# Editing an antibody Fv against CheD

The site on CheD, a probable chemoreceptor glutamine deamidase from a Dehalococcoidia bacterium, poses a mixed chemical problem. A strand, a helix and neighbouring loops place nonpolar groups beside charges of both signs, and a binder must compensate for the water it displaces from each polar group.

Target sequence: MAATATERALGLGEWAVTGDRDAVLTCLGLGSCVALVLHDPSTSVGGMAHMVLPDSGAGRATDSSPAKFVDLAVPLLVEAMARAGANRSKVQARLVGGASMLEMPGRPNTMQIGERNAIAARAAIAAQKLPIVEEHLGGTKGRTVRLEVGTGRVDVSTAGQRE

Starting Fv: VH: EVQLVESGGGLVQPKGSLKLSCAASGFSLSHYGMNWVRQAPGKGLEWVARIDGKYDDYATYYADSVKDRFTISRDDSQSMLYLQMNNLKTEDTAMYYCVRQQLIYLSTGTIRGLDYWGQGTLVTVSA VL: DIQMTQSTSSLSASLGDRVTISCRASQDIDKNLNWYQQKPDGTVKVLIYYASDLHSGVPSRFSGSGSGTDYSLTISNLEQEDIATYFCQQSYSDPFTFGGGTKLEIK

Predicted complex (target, then binder):
Amino acid sequence: MAATATERALGLGEWAVTGDRDAVLTCLGLGSCVALVLHDPSTSVGGMAHMVLPDSGAGRATDSSPAKFVDLAVPLLVEAMARAGANRSKVQARLVGGASMLEMPGRPNTMQIGERNAIAARAAIAAQKLPIVEEHLGGTKGRTVRLEVGTGRVDVSTAGQRE
Amino acid sequence: EVQLVESGGGLVQPKGSLKLSCAASGFSLSHYGMNWVRQAPGKGLEWVARIDGKYDDYATYYADSVKDRFTISRDDSQSMLYLQMNNLKTEDTAMYYCVRQQLIYLSTGTIRGLDYWGQGTLVTVSA
Amino acid sequence: DIQMTQSTSSLSASLGDRVTISCRASQDIDKNLNWYQQKPDGTVKVLIYYASDLHSGVPSRFSGSGSGTDYSLTISNLEQEDIATYFCQQSYSDPFTFGGGTKLEIK
């Protein structure tokens, strides 16, 4: 009987954490969104969050999906990693996404949402004192990220191609 | 490879006591909730007890049918799970399985499925 | 306690058939429904968790569906090794409870 891996795709503002070595976590079609990938190689605890907006301020704190905001999602995911048994001193972070979308008329973007998300993510992870060991940020193309929890391997692909 | 091996089953008289053991390997026991599930001859599956992992404060839970007679415990340093069974009754006759609880936390909730099962150890309670 | 009901206690089917096993909960369990396979030798393995998520290593011919109180397990293209008893189980609240099982036989 052929074995298959369990794959879990995370939508906007969703997150997951698991120590199941056979699990695969995925964020599909990241445009301006940023995926946070956390992995502890010593325990094989892995996590991923699909983050949408940089900041929960200005009345968005009441959203039922707090992990869509980078400033809330990063500490949330770190705490979930610890609850699952990750060794905080060994957790490694990776960031994927943050592409620049085409600017729309009437939307004078002094800084595109993708870039704002990337900046916010770097700042929030630094506040958690975690190393960022890999980044696939910016650009103009959508990305898909896959984390193989057991190995910590992260695969990033763009519009039909892997990076 | 995740393995769970139960031992300590056998023949015991009513009101007697027995301690079951489960040796775990291939994973870090401290991260997981652990369960005992039993199956009486010719019957279905019945959950007996759970002890949570380290990060949920080792909380314990029991089925009403065994509460105050059975005690679940664990020794994470030895990778062992135990079930102390006191004041045994004939209706406790069953195959007892050691079972690992999944470790998946989601934004929408926690998955608590029973993902790895041992082969079981038989307990027979009869005069 | 949440009562889990598998209305069919035994099922006969032919190799290659598509089989559906039903499970009903006495209250809404919000997809906290798992499926287990018990082989004739007593070996138990999880097949499906959270109503529809396949456990690692389980063949894709197994699938789960349902929500609320009504759930099902489907086996496509039945094979000889699928001879087993299938149990549903809720993990929504303590105590965890199992359905009575559905024994699948190949005729």

Every structure and every verdict on binding here is computed, not measured. Numbering is sequential along each chain, and binder residues are marked VH or VL. Each step edits the reference, the best design so far, and only improvements are carried forward.

1. VH L103P + I104P alters CDR-H3, where VH Leu103 makes a backbone hydrogen bond to target Thr18 and rests on target Ala84, and VH Ile104 lies against Thr18. With these edits, the Fv is predicted to bind far more loosely. No reliable bound arrangement emerges. Proline restricts the backbone and lacks an amide hydrogen, so the pair probably distorts the loop.

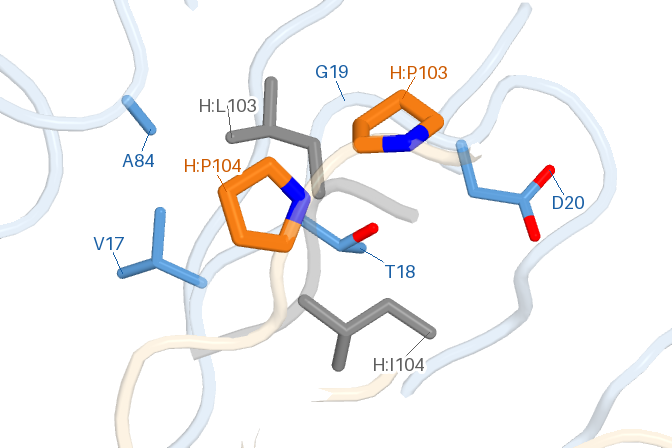
VH L103P + I104P is shown with old side chains in gray, new ones in orange, and target Val17, Thr18, Gly19, Asp20 and Ala84 in blue. Dashes in these pictures mark polar contacts in a single prediction; the text counts only contacts that most of the models share.

2. VH I104K replaces only the isoleucine lying against target Thr18. Compared with the reference, it is predicted to reduce affinity sharply. The Fv can no longer be placed with confidence, perhaps because a flexible, charged side chain substitutes poorly for a branched, nonpolar one.

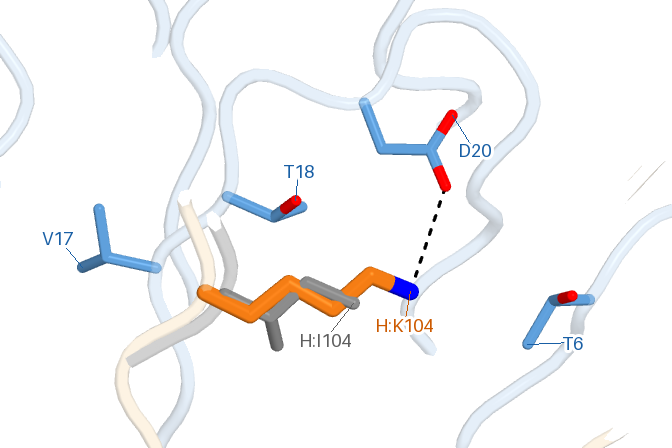
VH I104K is shown with target Thr6, Val17, Thr18 and Asp20.

3. VH Y32E + L106K is combined with VL D53G + S56R. VH Tyr32 grazes target Gly19, VH Leu106 contacts target Arg8 and Ala16, VL Asp53 forms a salt bridge with Arg8, and VL Ser56 hydrogen-bonds to target Asp22. In short, the prediction is far worse. The complex is too uncertain to read. Removing an acid and adding a lysine near target Arg8 could be costly, but no edit is isolated.

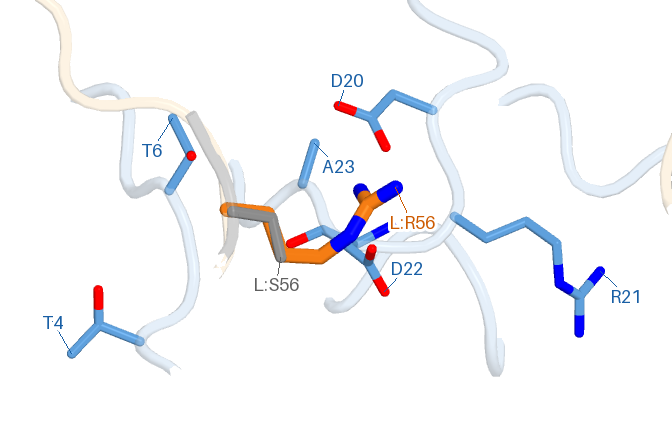
VL S56R, laid onto the earlier design's pose, is shown with target Thr4, Thr6, Asp20 and Asp22.

4. VH T110L + VL D53Y changes a threonine that brushes target Arg83 and the aspartate paired with target Arg8. In this variant, the modelled interaction is greatly weakened. No dependable pose results. Loss of the salt bridge is again a suspect, although the leucine may contribute.

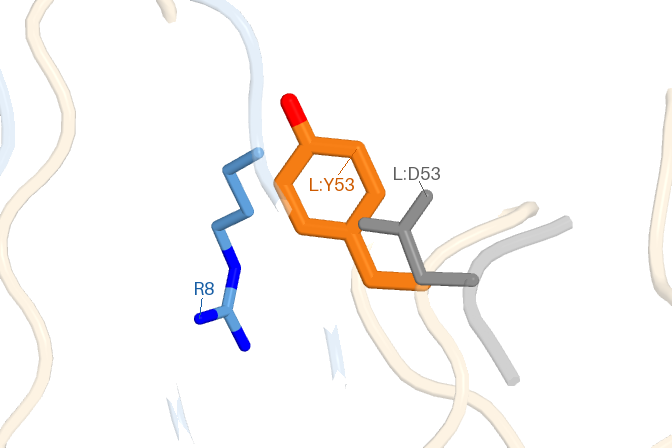
VL D53Y is shown with target Arg8.

5. VH G53K adds a side chain at a CDR-H2 position with no consistent target contact. Once it is made, the Fv is predicted to bind far more tightly, and this becomes the reference. VH Lys53 only skims target Arg83, while VH Tyr55 gains a hydrogen bond to target Glu79. Replacing flexible glycine may settle the loop against the helix, since the lysine's own contact explains little.

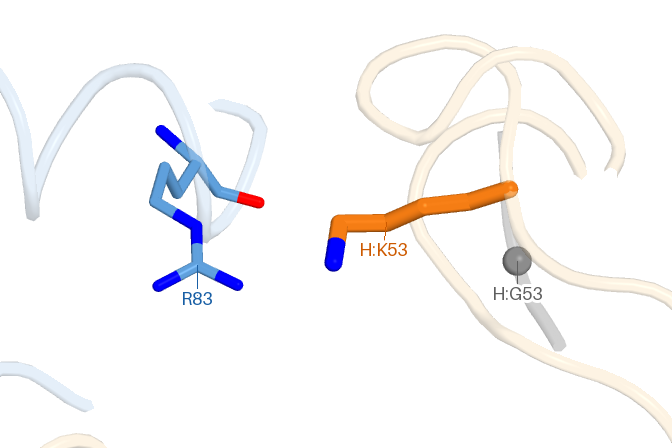
VH G53K is shown with target Arg83.

6. VH L106S shortens the side chain resting on target Arg8 and Ala16. Against the reference, it is predicted to reduce affinity greatly. Serine reaches only Ala16, and VL Ser56 loses its hydrogen bond to target Asp22. Nonpolar bulk probably helps cover this part of the strand.

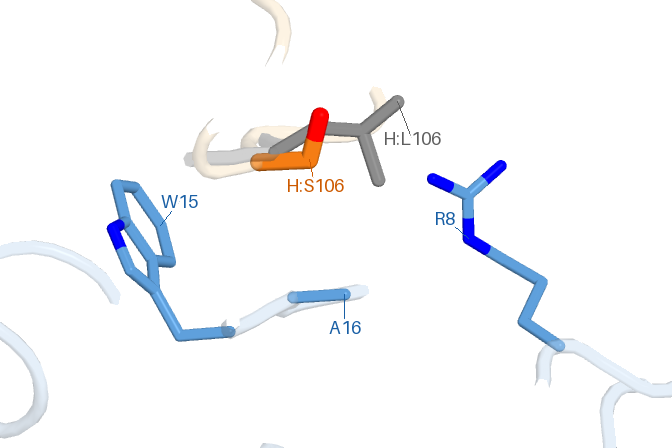
VH L106S is shown with target Arg8, Trp15 and Ala16.

7. VL L54N changes a CDR-L2 residue whose backbone hydrogen-bonds to target Thr6. In a word, the predicted effect is neutral, and the reference stands. The bond persists, and VL Ser56 gains one to target Asp20. A contact made through the backbone plausibly tolerates a different side chain.

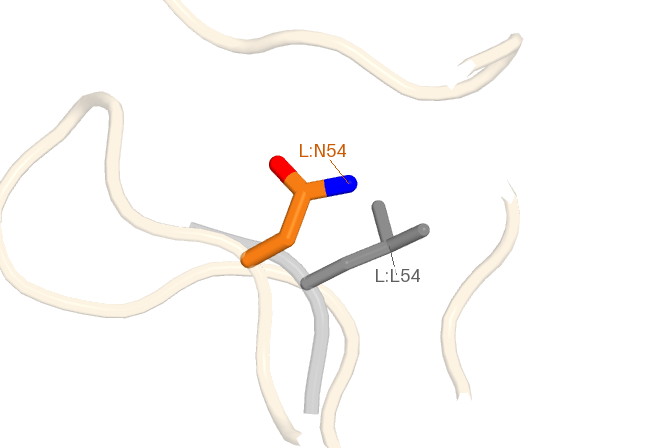
VL L54N is shown with no target residue close enough to draw.

8. VH K53Q + Y105F + L106I + S107P changes the lysine beside target Arg83 and three CDR-H3 residues. VH Tyr105 contacts target Trp15, Arg83 and Ala84, VH Leu106 meets target Arg8 and Ala16, and VH Ser107 touches target Glu14 and Trp15. The tyrosine and serine also pair backbones with target Val17 and Trp15, respectively. In this variant, the computed interaction is much weaker. No trustworthy arrangement remains. Proline may disrupt the backbone pairing, though the four effects cannot be separated.

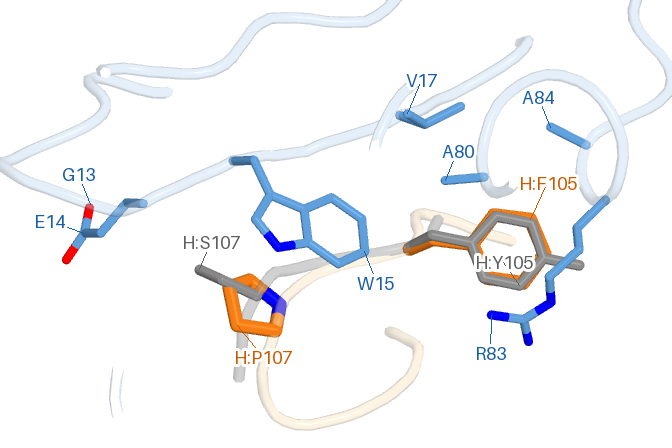
VH Y105F + S107P is shown with target Glu14, Trp15, Val17, Arg83 and Ala84.

9. VH H31N + L106I replaces a CDR-H1 histidine hydrogen-bonded to the backbone of target Gly85, and the leucine on target Arg8 and Ala16. With both in place, the Fv is expected to bind about as before, so the reference stays. Asparagine only brushes target Ala84 and Gly85, while isoleucine retains both of leucine's contacts, presumably because it offers similar bulk.

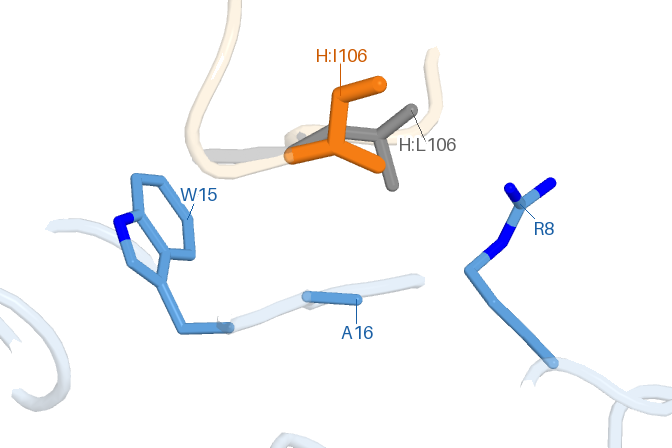
VH L106I is shown with target Arg8, Trp15 and Ala16.

10. VH H31N + L103V + L106I, with VL H55R, repeats that pair and also changes VH Leu103, now just grazing target Thr18, and VL His55, which has no regular partner. The set is predicted to enhance affinity and becomes the reference. VH Val103 makes a backbone hydrogen bond to Thr18, and VL Arg55 forms a salt bridge with target Asp20, which VH Gln102 now also contacts. VH Asn31 rests on target Gly85, while VH Ile106 touches the target only lightly. Given step 9, the gain probably comes from the valine, the arginine or both.

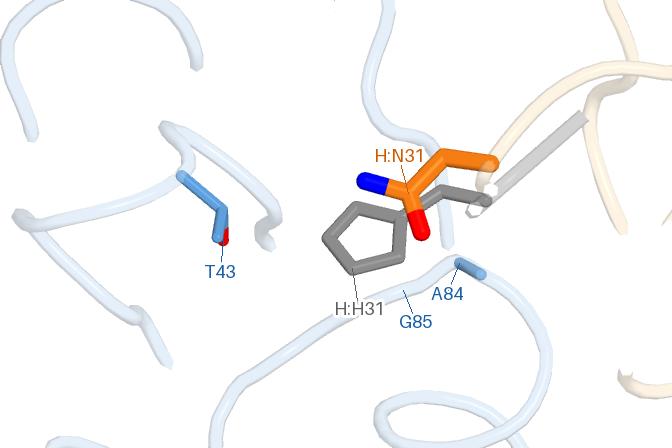
VH H31N is shown with target Thr43, Ala84 and Gly85.

11. VH K53A + Q102N is combined with VL K31N + R55K. VH Lys53 now hydrogen-bonds to the backbone of target Arg83, VH Gln102 and VL Arg55 engage target Asp20, and VL Lys31 has no lasting contact. The computed verdict is far worse. VL Lys55 keeps the salt bridge and VL Asn31 stays uninvolved, but VH Ala53 loses contact and VH Asn102 only skims target Thr18 and Asp20. Step 5 makes the loss of VH Lys53 a likely, though unproven, cause.

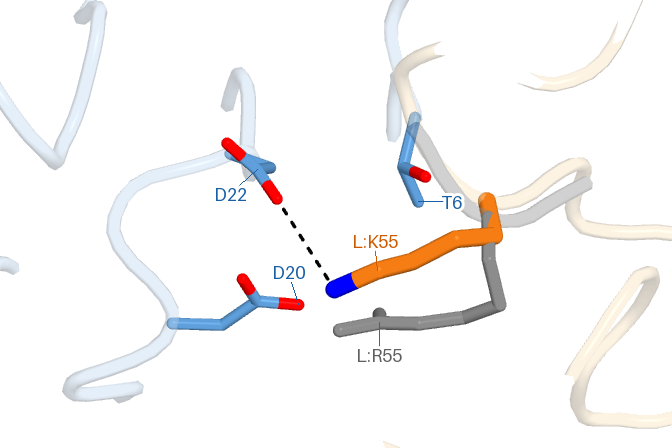
VL R55K is shown with target Thr6, Asp20 and Asp22.

12. VH D52R reverses the charge of a CDR-H2 residue with no stable target contact. In this variant, the predicted interaction is roughly preserved, and the reference is unchanged. The arginine approaches the like charge of target Arg83. Added contacts, VH Ile106 with target Ala16 and the VL Ser56 backbone with target Asp22, may offset any repulsion.

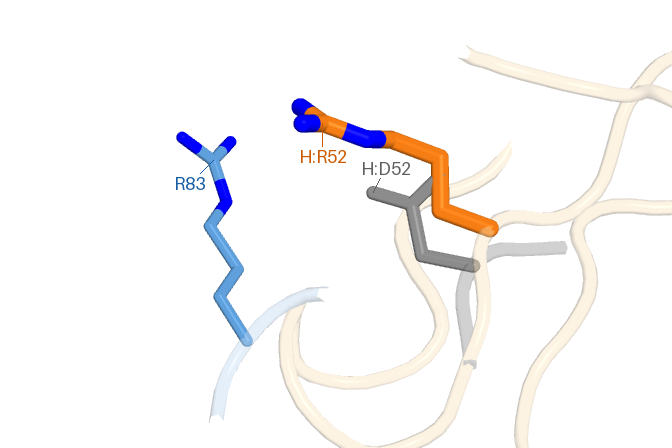
VH D52R is shown with target Arg83.

13. VH Q102N + G113W changes the glutamine against target Asp20 and a CDR-H3 glycine without a steady partner. With this pair, the Fv is predicted to bind more tightly, and it becomes the reference. Both new residues lie against Asp20 and VH Ile106 settles on target Ala16, although VL Arg55 loses its salt bridge and VL Ser56 its hydrogen bond to target Asp22. Tryptophan's broad ring may add useful packing, but neither edit is tested alone.

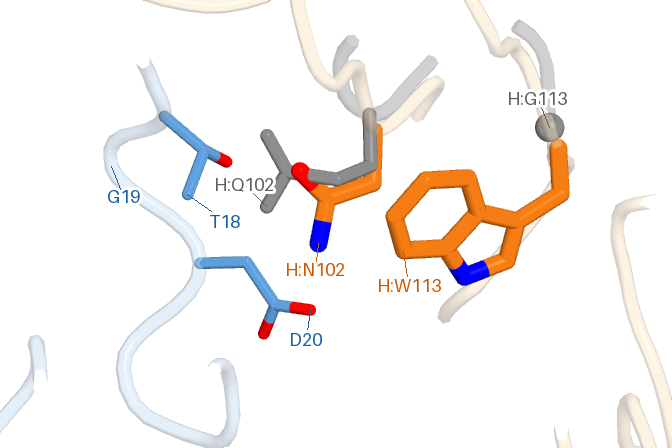
VH Q102N + G113W is shown with target Thr18, Gly19 and Asp20.

14. VH N31G + I106M + W113H is combined with VL Y49R. VH Asn31 grazes target Gly85, VH Ile106 and Trp113 rest on target Ala16 and Asp20, respectively, and framework VL Tyr49 brushes target Arg8 and Asp20. Compared with the reference, the set is predicted to reduce affinity. VL Arg49 forms a salt bridge with Asp20 and methionine keeps the Ala16 contact, but histidine scarcely reaches Asp20 and VH Lys53 loses its bond to target Arg83. These losses may outweigh the new charge pair.

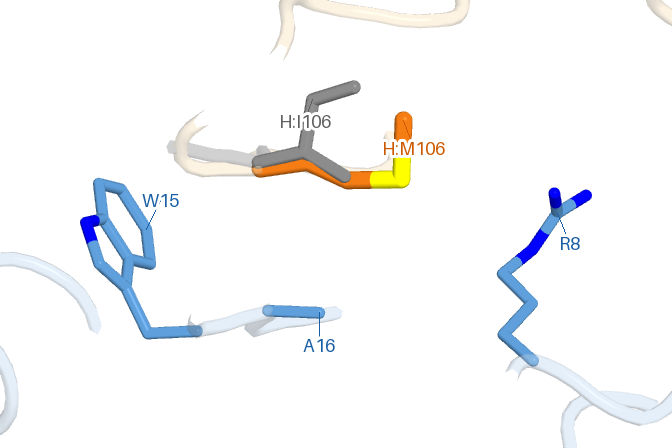
VH I106M is shown with target Arg8, Trp15 and Ala16.

The best design comes from step 13 and carries VH H31N + G53K + Q102N + L103V + L106I + G113W with VL H55R. Its interface is modelled with confidence, and it is predicted to bind far better than the start.

Final Fv: VH: EVQLVESGGGLVQPKGSLKLSCAASGFSLSNYGMNWVRQAPGKGLEWVARIDKKYDDYATYYADSVKDRFTISRDDSQSMLYLQMNNLKTEDTAMYYCVRQNVIYISTGTIRWLDYWGQGTLVTVSA VL: DIQMTQSTSSLSASLGDRVTISCRASQDIDKNLNWYQQKPDGTVKVLIYYASDLRSGVPSRFSGSGSGTDYSLTISNLEQEDIATYFCQQSYSDPFTFGGGTKLEIK

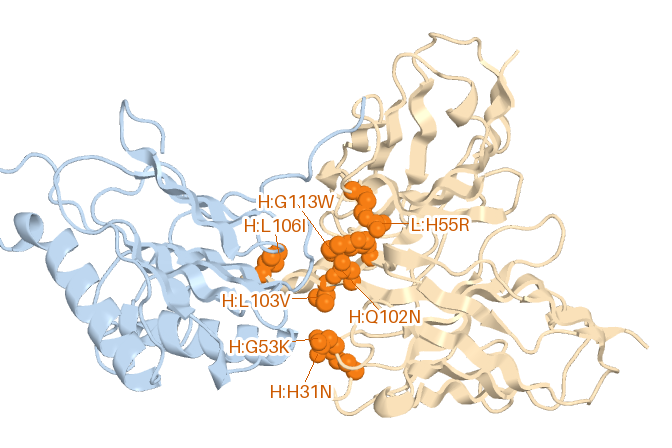
The final complex is shown with the target in pale blue, the binder in pale orange and side chains that differ from the start as orange spheres.

The predictions favor a CDR-H3 that follows the target strand, with VH Tyr105 and Ser107 pairing backbones with target Val17 and Trp15, and nonpolar side chains at VH 104 and 106 covering target Thr18 and Ala16. At the helix, they favor VH Lys53 and Tyr55 as hydrogen-bond partners for the target's Arg83 backbone and Glu79. Target Asp20 is best served by VH Asn102 and Trp113 together, and target Arg8 appears to want the acid of VL Asp53. They disfavor lysine at VH 104, serine at VH 106 and, on the evidence of combined edits, proline along the strand-binding segment.